The target is a DUF3237 family protein from Bacillales.

Target sequence: MPKLLYKISGRFVKIDEIGNIPGGERKNFHFMGDCEGEQLKGTLRGVDYALTKDGTVHIHIHELFTTDQGEKITIERNGHSLPSEDPDMILLEGTGRAGTGSSRLAWLNEVPIVWKAWINRKDVHFSAEVYHS

Starting antibody Fv, numbered sequentially along each chain: VH: QVQLVQSGAEVKKPGASVKVSCKASGYTSNIRFIHWVRQAPGQGLEWMGRILVISGKAKYAPRLQDRVTMTRDTSTSTVYMELSSLRSEDTAVYYCASFQPPRGYWGQGTTVTVSS VL: DVVMTQSPLSLPVTLGQPASISCKSSQSLLRDDGINYLNWFQQRPGQSPRRLIYQASNRAPGVPDRFSGSGSGTDFTLKISRVEAEDVGVYYCLQLAYFPRLFGQGTRLEIK

Co-folded model of the target and the binder:
């Protein structure tokens, strides 16, 4: 079973509306958030280079996690939207990889991650959970 | 396969409370919401509320909002529905359900009987 | 609150004949994503309900193709192309477009 690494309480801070391009509709969502986890507590900032095609949102995120101790972790996540029973909720899931030069957290370099997220369409806030797969 | 397994039947007196559990087992990665629905004898289905499993945030039917509380325990993949100030009209089978597409799931039901 | 109205409330049908059940809502269930948030459930005697149709027209996994859903906005229909003995039970529509979520009153299907 996947083990929880940290939770994200985040918000969108800027949206670049690119529009329709070959392959779908592009929006870049800039976000920031607070992270809470047993070994991974701190803040993050990132961008989701989202592409919507045929009703599915395809997620590509580059983010920087800065721990409360000042350690830096680069995280790359890919995912997609899921069908939702609730029209006001966007449900996302995917995979990812982390990288860090921190000796304390070097184990993250070896760990594939999986994640789930949800967003209320009428809110700038989102929540996510990130797991060691 | 996913199953929603509920706690056993309850017999309660008017004025008491009841707490029903619903445990998700099997491959449950797509279950994000759990609904509670009740059915009085010979009657239709009545939606009681819904909990977002990951956050624990719930929304309730207005008729019941002063008496119902839904909670969850993520470590056991279990949600709970508690109904207080019970009356004879609360006698029903209580179901938990997931409506997430494409396949939905219903618990087996929990009979709650309220009588003096 | 959205009002959900089913008709008929009682539906006697001869084996092998078609059946049709109507569900109407007081507000459109078609949301801005182009999806109708309307579900159909079947409850056989003594059993938990099970989903037949989601998003107005999609059959849930394992549901026979004699069941179909159609409609959009405020008017929806569940059809059974040829009724079988196992189809006896009560059929409910449920809207998931607005809070509170609401079921129709149910349609009791019987073999006559």
């Amino acid at each position: 079973m996947p083990k929880l690494l940290y939770k994200i309480s985040g918000r969108f801070v800027k949206i670049d509306e690119i529009g329709n391009i070959p392959g779908g509709e592009r929006k870049n969502f800039h976000f920031m958030g607070d992270c809470e986890g047993e070994q991974l507590k701190g803040t993050l900032r990132g961008v989701d280079y989202a592409l919507t095609k045929d009703g599915t949102v395809h997620i590509h995120i580059h983010e920087l996690f800065t721990t409360d101790q000042g350690e830096k972790i680069t995280i790359e996540r890919n995912g997609h939207s899921l069908p939702s029973e609730d029209p006001d909720m966007i449900l996302l899931e995917g995979t990812g990889r982390a990288g860090t030069g921190s000796s304390r957290l070097a184990w993250l370099n070896e760990v594939p991650i999986v994640w789930k997220a949800w967003i209320n369409r009428k809110d700038v806030h989102f929540s996510a959970e990130v797991y060691h797969s | 396969q996913v199953q929603l397994v509920q706690s056993g039947a309850e017999v309660k007196k008017p004025g008491a409370s009841v707490k029903v559990s619903c445990k998700a087992s099997g491959y449950t990665s797509n279950i994000r919401f759990i609904h509670w629905v009740r059915q009085a004898p010979g009657q239709g289905l009545e939606w009681m509320g819904r909990i977002l499993v990951i956050s624990g945030k719930a929304k309730y039917a207005p008729r019941l909002q002063d008496r119902v509380t839904m909670t969850r325990d993520t470590s056991t993949s279990t949600v709970y529905m508690e109904l207080s100030s019970l009356r004879s009209e609360d006698t029903a089978v209580y179901y938990c359900a997931s409506f997430q597409p494409p396949r939905g799931y219903w618990g087996q039901g929990t009979t709650v009987t309220v009588s003096s | 609150d959205v009002v959900m109205t089913q008709s008929p409330l009682s539906l006697p049908v001869t084996l092998g004949q078609p059946a049709s059940i109507s569900c109407k809502s007081s507000q459109s269930l078609l949301r801005d994503d182009g999806i109708n948030y309307l579900n159909w459930f079947q409850q056989r005697p003594g059993q938990s309900p099970r989903r037949l149709i989601y998003q107005a027209s999609n059959r849930a996994p394992g549901v026979p193709d004699r069941f179909s859903g159609s409609g959009s906005g405020t008017d929806f229909t569940l059809k059974i192309s040829r009724v079988e003995a196992e189809d006896v039970g009560v059929y409910y529509c449920l809207q998931l477009a607005y809070f509170p979520r609401l079921f129709g009153q149910g349609t009791r299907l019987e073999i006559k």

All structures and binding outcomes described here are computed predictions, not measurements.

Round 1 is VL Arg31→Trp + VL Tyr37→Gln. VL Arg31 rests on target Pro87 and forms a salt bridge with Asp88, though it also lies near the like-charged Lys122. VL Tyr37 packs against target Glu85 and Pro87. Predicted affinity after these substitutions is greatly reduced, and no reliable binding pose emerges. Losing a charge pair and an aromatic ring from the same target loop is the likely cause, but their effects cannot be separated.

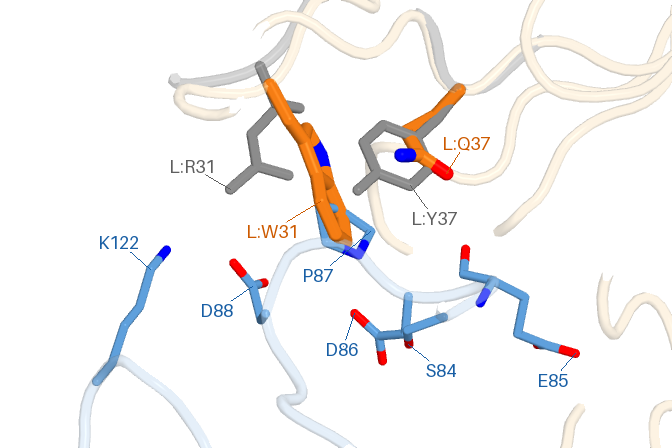
VL Arg31→Trp + VL Tyr37→Gln laid onto the earlier pose near target Glu85, Pro87 and Asp88, with old side chains gray, new ones orange and target residues blue. These views use one predicted model apiece and draw its polar contacts as dashes; a bond that most other predictions lack is treated as absent in the text.

Round 2 is VH Ser55→Tyr + VL Tyr37→Val. VH Ser55 has no consistent contact, while VL Tyr37 lies against target Glu85 and Pro87. With these changes, recognition is expected to deteriorate sharply. Again the model settles on no dependable pose. Valine is probably too short to cover the loop as tyrosine does, although added bulk at VH 55 could contribute.

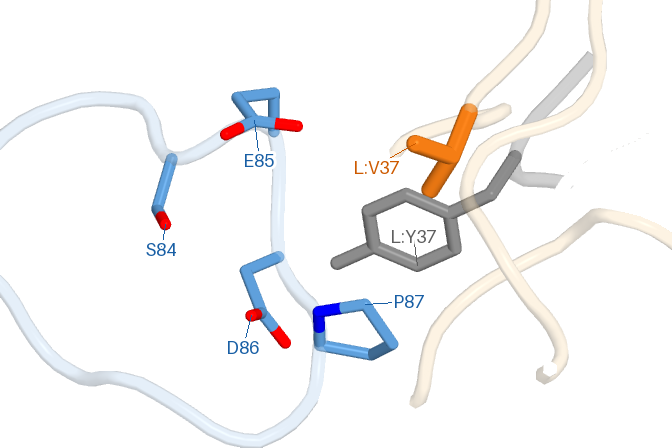
VL Tyr37→Val beside target Ser84, Glu85, Asp86 and Pro87.

Round 3 is VH Arg32→His + VH Pro101→Thr. VH Arg32 touches target Leu91 and Lys116, bringing two positive charges together, and VH Pro101 sits against target Pro83, Ser84 and Glu85. The modelled hold on the target becomes tighter, and this variant is now the current lead.

VH His32 packs against target Leu82 and Leu91, while VH Thr101 only grazes Pro83. VH Ser55 reaches target Trp118 and VL Asp32 pairs with target Arg121, but VH Phe99 and VH Gln100 lose contacts with target Glu85. Relief of the repulsion at Lys116 is a plausible explanation, though neither substitution is tested alone.

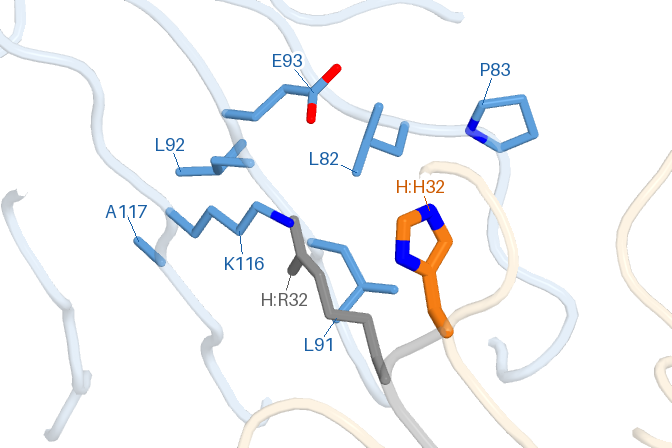
VH Arg32→His near target Leu82, Leu91 and Lys116.

Round 4 is VL Tyr37→Phe, which removes just the hydroxyl from the ring lying on target Glu85 and Pro87. Afterward, the binder is predicted to hold on far more loosely than the current lead does. Phenylalanine touches the same two residues, but VL Arg31 loses its salt bridge to target Asp88, bonds to the Pro87 backbone and comes close to the positive Arg121. The hydroxyl may help seat this polar loop in a way that a bare ring cannot.

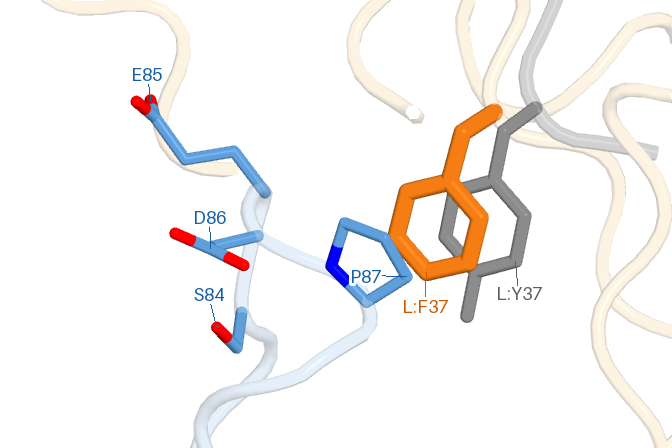
VL Tyr37→Phe beside target Ser84, Glu85, Asp86 and Pro87.

Round 5 is VH Phe33→Ile + VL Tyr37→Phe. VH Phe33 spans target Glu85, Asp86, Met89 and Leu91, and VL Tyr37 meets Glu85 and Pro87. Computed affinity is much reduced, with no trustworthy pose. Isoleucine would probably cover less surface than the ring, but the VL substitution is already very costly alone, so little can be concluded about VH 33.

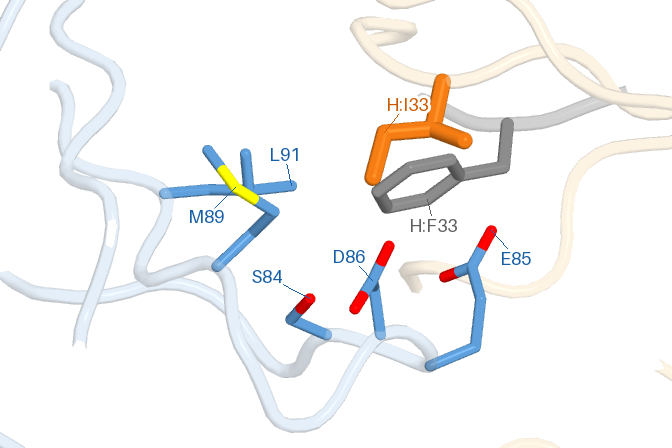
VH Phe33→Ile near target Glu85, Asp86, Met89 and Leu91.

Round 6 is VH Ile54→Leu, at a residue that packs against target Trp118. Should this be made, recognition is predicted to deteriorate greatly. The leucine contacts target Leu91 and Lys116 instead of the tryptophan. The two side chains match in size and are both hydrophobic, so shape is the likely issue: branching close to the backbone seems to suit Trp118.

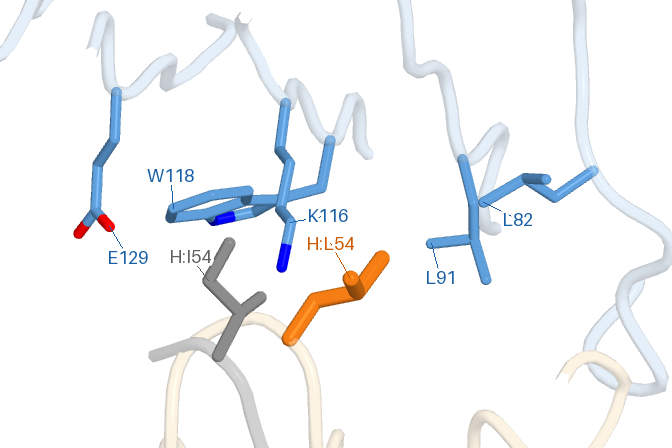
VH Ile54→Leu near target Leu91, Lys116, Trp118 and Glu129.

Round 7 is VH Lys57→Glu + VL Ala60→Asp. Neither original residue makes lasting contact with the target. The computed hold is neither appreciably tighter nor looser, and the current lead stays. Both new acidic side chains also remain clear of the target, which probably explains why the shift in charge matters so little.

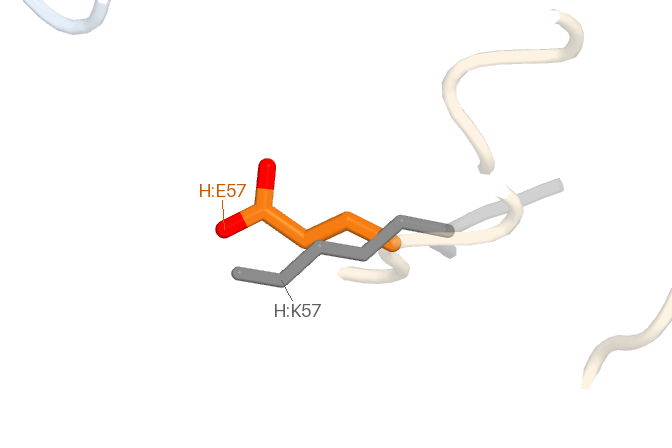
VH Lys57→Glu, with no target residue close enough to be drawn.

Round 8 is VH Gln100→Lys. In the current lead, this glutamine only brushes target Pro83 and Glu85. After the substitution, the binder is expected to hold on more tightly, and the variant takes over as the current lead.

The lysine packs against target Glu85, and VL Tyr37 gains packing and a hydrogen bond with target Ser84. Meanwhile VH His35 and VH Phe99 lose their hydrogen bonds to Glu85. A positive charge is compatible with this acidic loop, but no salt bridge appears, so the gain may come from the way the loop resettles.

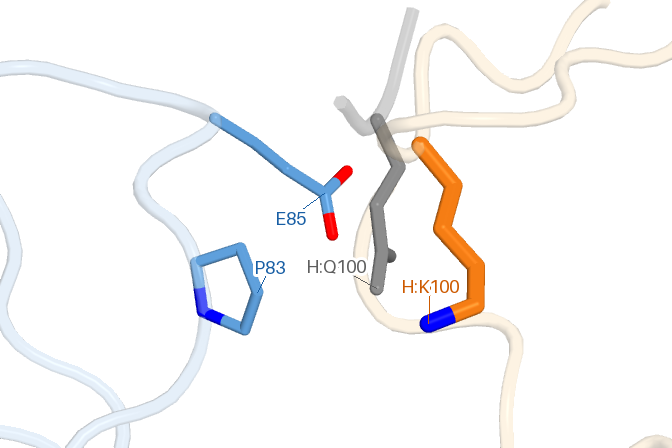
VH Gln100→Lys beside target Pro83 and Glu85.

Round 9 is VL Leu96→Ile + VL Arg101→Phe. VL Leu96 lightly touches target Glu85 and Pro87, and VL Arg101 forms a salt bridge with target Asp86. Predicted affinity falls steeply. The isoleucine packs against Glu85 and the phenylalanine against Asp86, while VL Tyr37 loses its grip on target Ser84. Facing a carboxylate with a nonpolar ring in place of a positive partner is the likeliest cause, though that change is not isolated.

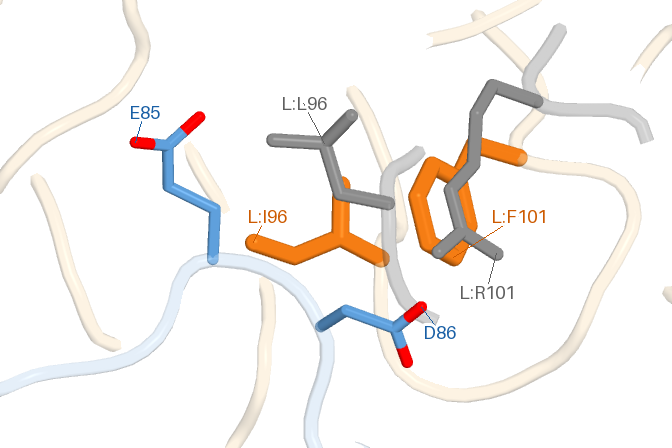
VL Leu96→Ile + VL Arg101→Phe beside target Glu85 and Asp86.

Round 10 is VH Ser29→Asn, at a residue in only glancing contact with target Lys116. Recognition is expected to continue essentially unaltered, and the substitution is not kept. Asparagine reaches Lys116 just as faintly, suggesting that either small polar residue serves at this edge.

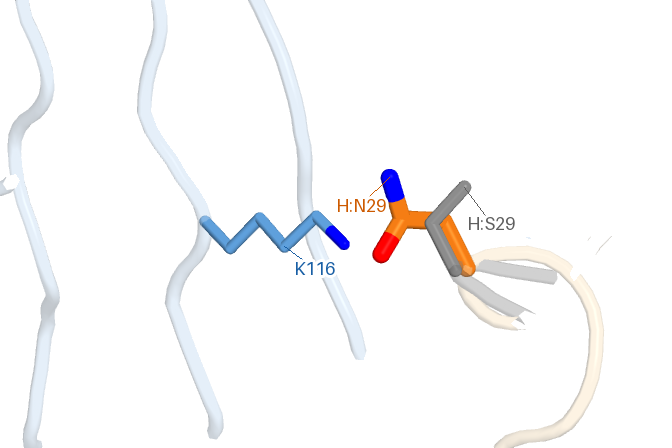
VH Ser29→Asn near target Lys116.

Round 11 is VH Ile31→Asn + VH Thr101→Pro, the latter restoring the starting residue. VH Ile31 has no stable contact, and VH Thr101 skims target Pro83, Ser84 and Glu85. The predicted effect is a tighter hold, and both substitutions enter the current lead.

VH Asn31 packs against target Leu91 and Lys116 and hydrogen-bonds to the backbone of Leu92 and Ala117. VH Pro101 sits against target residues 83 to 85 again. New hydrogen bonds link VH Ser29, Asn30 and His35 to target Glu93, Lys116 and Glu85, respectively, while VH His32 and Lys100 lose their packing. An amide can pair with strand backbone as isoleucine cannot, and proline may firm up CDR-H3, so both could contribute.

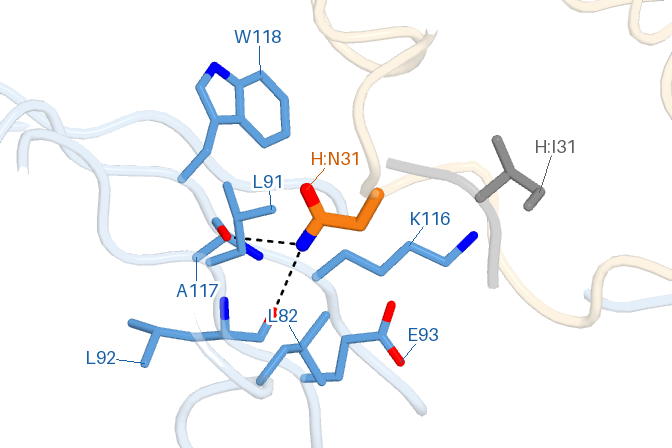
VH Ile31→Asn near target Leu91, Leu92, Lys116 and Ala117, with the old binder laid onto the new pose.

Round 12 is VH Ser29→Asn + VL Leu96→Asn. VH Ser29 now hydrogen-bonds to target Glu93, and VL Leu96 makes slight contact with target Glu85 and Pro87. The binder is modelled as holding on about as tightly as the current lead, which stays. VH Asn29 bonds to target Glu93 and Lys116, VL Asn96 bonds to the Glu85 backbone, and VL Asp32 pairs with target Arg121. These extra polar contacts bring no clear gain, perhaps because they only replace bonds to water.

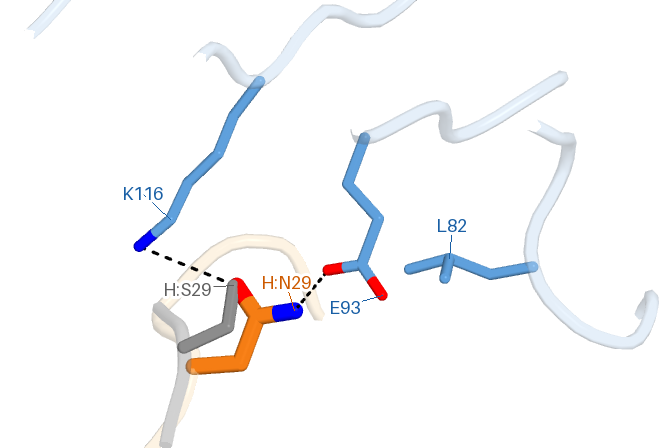
VH Ser29→Asn near target Glu93 and Lys116.

Round 13 is VH Ser29→Thr + VL Arg31→Glu. The serine bonds to target Glu93, and the arginine rests on target Pro87 while pairing with Asp88. Computed affinity is reduced. Threonine preserves the hydrogen bond and glutamate still touches Pro87, but the salt bridge is gone. Placing a negative charge near Asp88 is the more probable cause, although the two changes are only tested together.

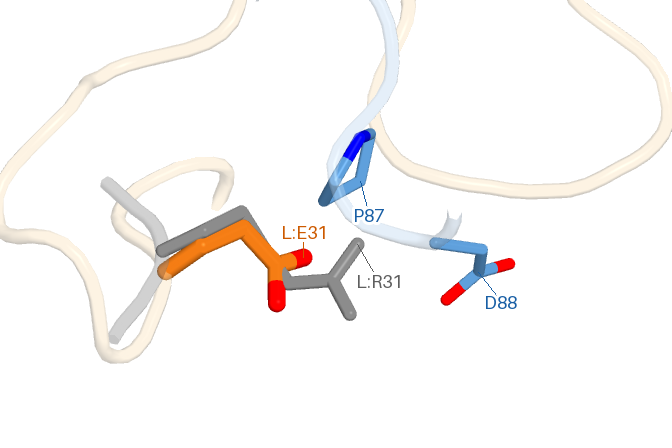
VL Arg31→Glu beside target Pro87 and Asp88.

Round 14 is VL Asp33→Ser. The aspartate makes only marginal contact with target Ser84, Pro87 and Arg121. Recognition is predicted to stay much the same, so the current lead is retained. Serine has no regular contact, and VL Tyr37 no longer packs against target Asp86. These contacts apparently contribute little.

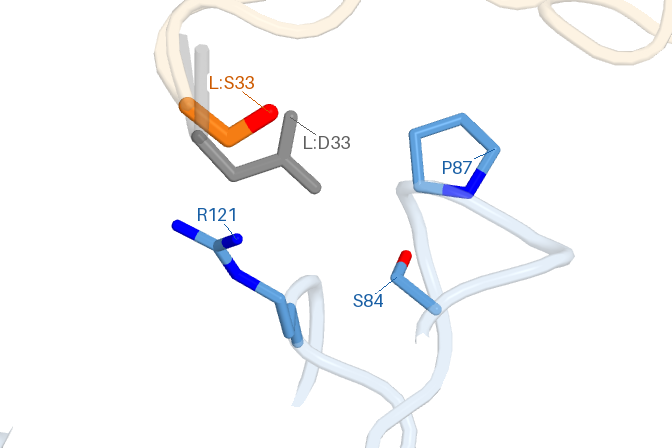
VL Asp33→Ser near target Ser84, Pro87 and Arg121.

Round 15 is VH Lys100→Phe + VL Asp32→Glu. In the current lead, VH Lys100 just grazes target Glu85 and VL Asp32 has no persistent contact. The modelled hold is about equally tight, and neither substitution is kept. The phenylalanine packs against target Leu82 and Pro83 and bonds to Glu85 through its own backbone, while the glutamate stays clear of the target. A positive charge at VH 100 therefore seems dispensable here, with ring packing perhaps compensating.

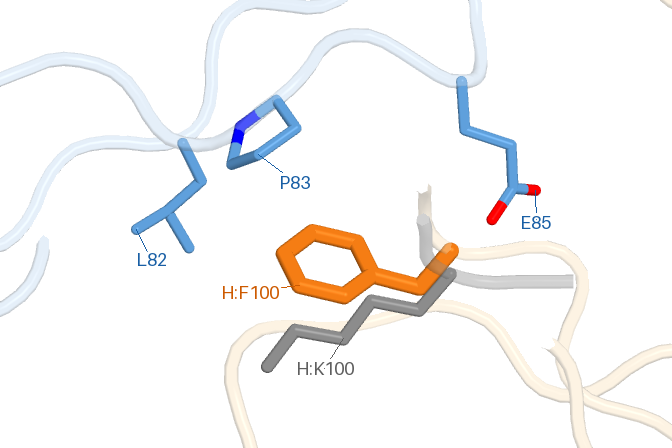
VH Lys100→Phe near target Leu82, Pro83 and Glu85.

The best design overall comes from round 11 and carries VH Ile31→Asn + VH Arg32→His + VH Gln100→Lys. It is predicted to bind far better than the starting antibody, and its interface is modelled with confidence.

Final sequence: VH: QVQLVQSGAEVKKPGASVKVSCKASGYTSNNHFIHWVRQAPGQGLEWMGRILVISGKAKYAPRLQDRVTMTRDTSTSTVYMELSSLRSEDTAVYYCASFKPPRGYWGQGTTVTVSS VL: DVVMTQSPLSLPVTLGQPASISCKSSQSLLRDDGINYLNWFQQRPGQSPRRLIYQASNRAPGVPDRFSGSGSGTDFTLKISRVEAEDVGVYYCLQLAYFPRLFGQGTRLEIK

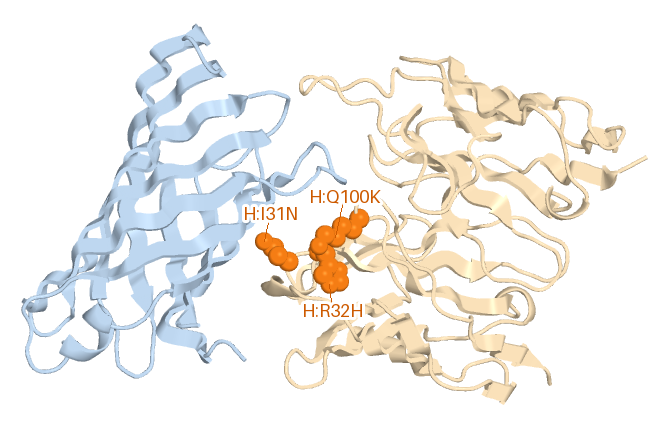
The whole final complex, with the target pale blue, the binder pale orange and side chains that differ from the start shown as orange spheres.

The predictions favor a binder that grips both the target's acidic loop, from Pro83 to Asp88, and the adjoining strands. On the loop, they favor positive partners for the aspartates: VH Arg50 and VL Arg101 for Asp86, and VL Arg31 for Asp88. Tyrosine, with its hydroxyl, is strongly preferred at VL 37, since every variant lacking it fares far worse. VH Pro101 packs along the loop, and VH His35 and VL Gln55 add hydrogen bonds.

On the strands, the favored arrangement is hydrophobic cover from VH Phe33, Leu52 and Ile54 over target Met89, Leu91 and Trp118. Beside it, small polar residues at VH 29 to 31 bond to target Glu93, Lys116 and the strand backbone. VH 29 accepts serine or asparagine, and there appears to be latitude at VH 57 and 100 and at VL 32, 33 and 60.

The predictions argue most directly against phenylalanine at VL 37 and leucine at VH 54, conservative as both look. Less directly, they disfavor giving up the arginines that face target Asp86 and Asp88, or crowding target Lys116 with another positive charge.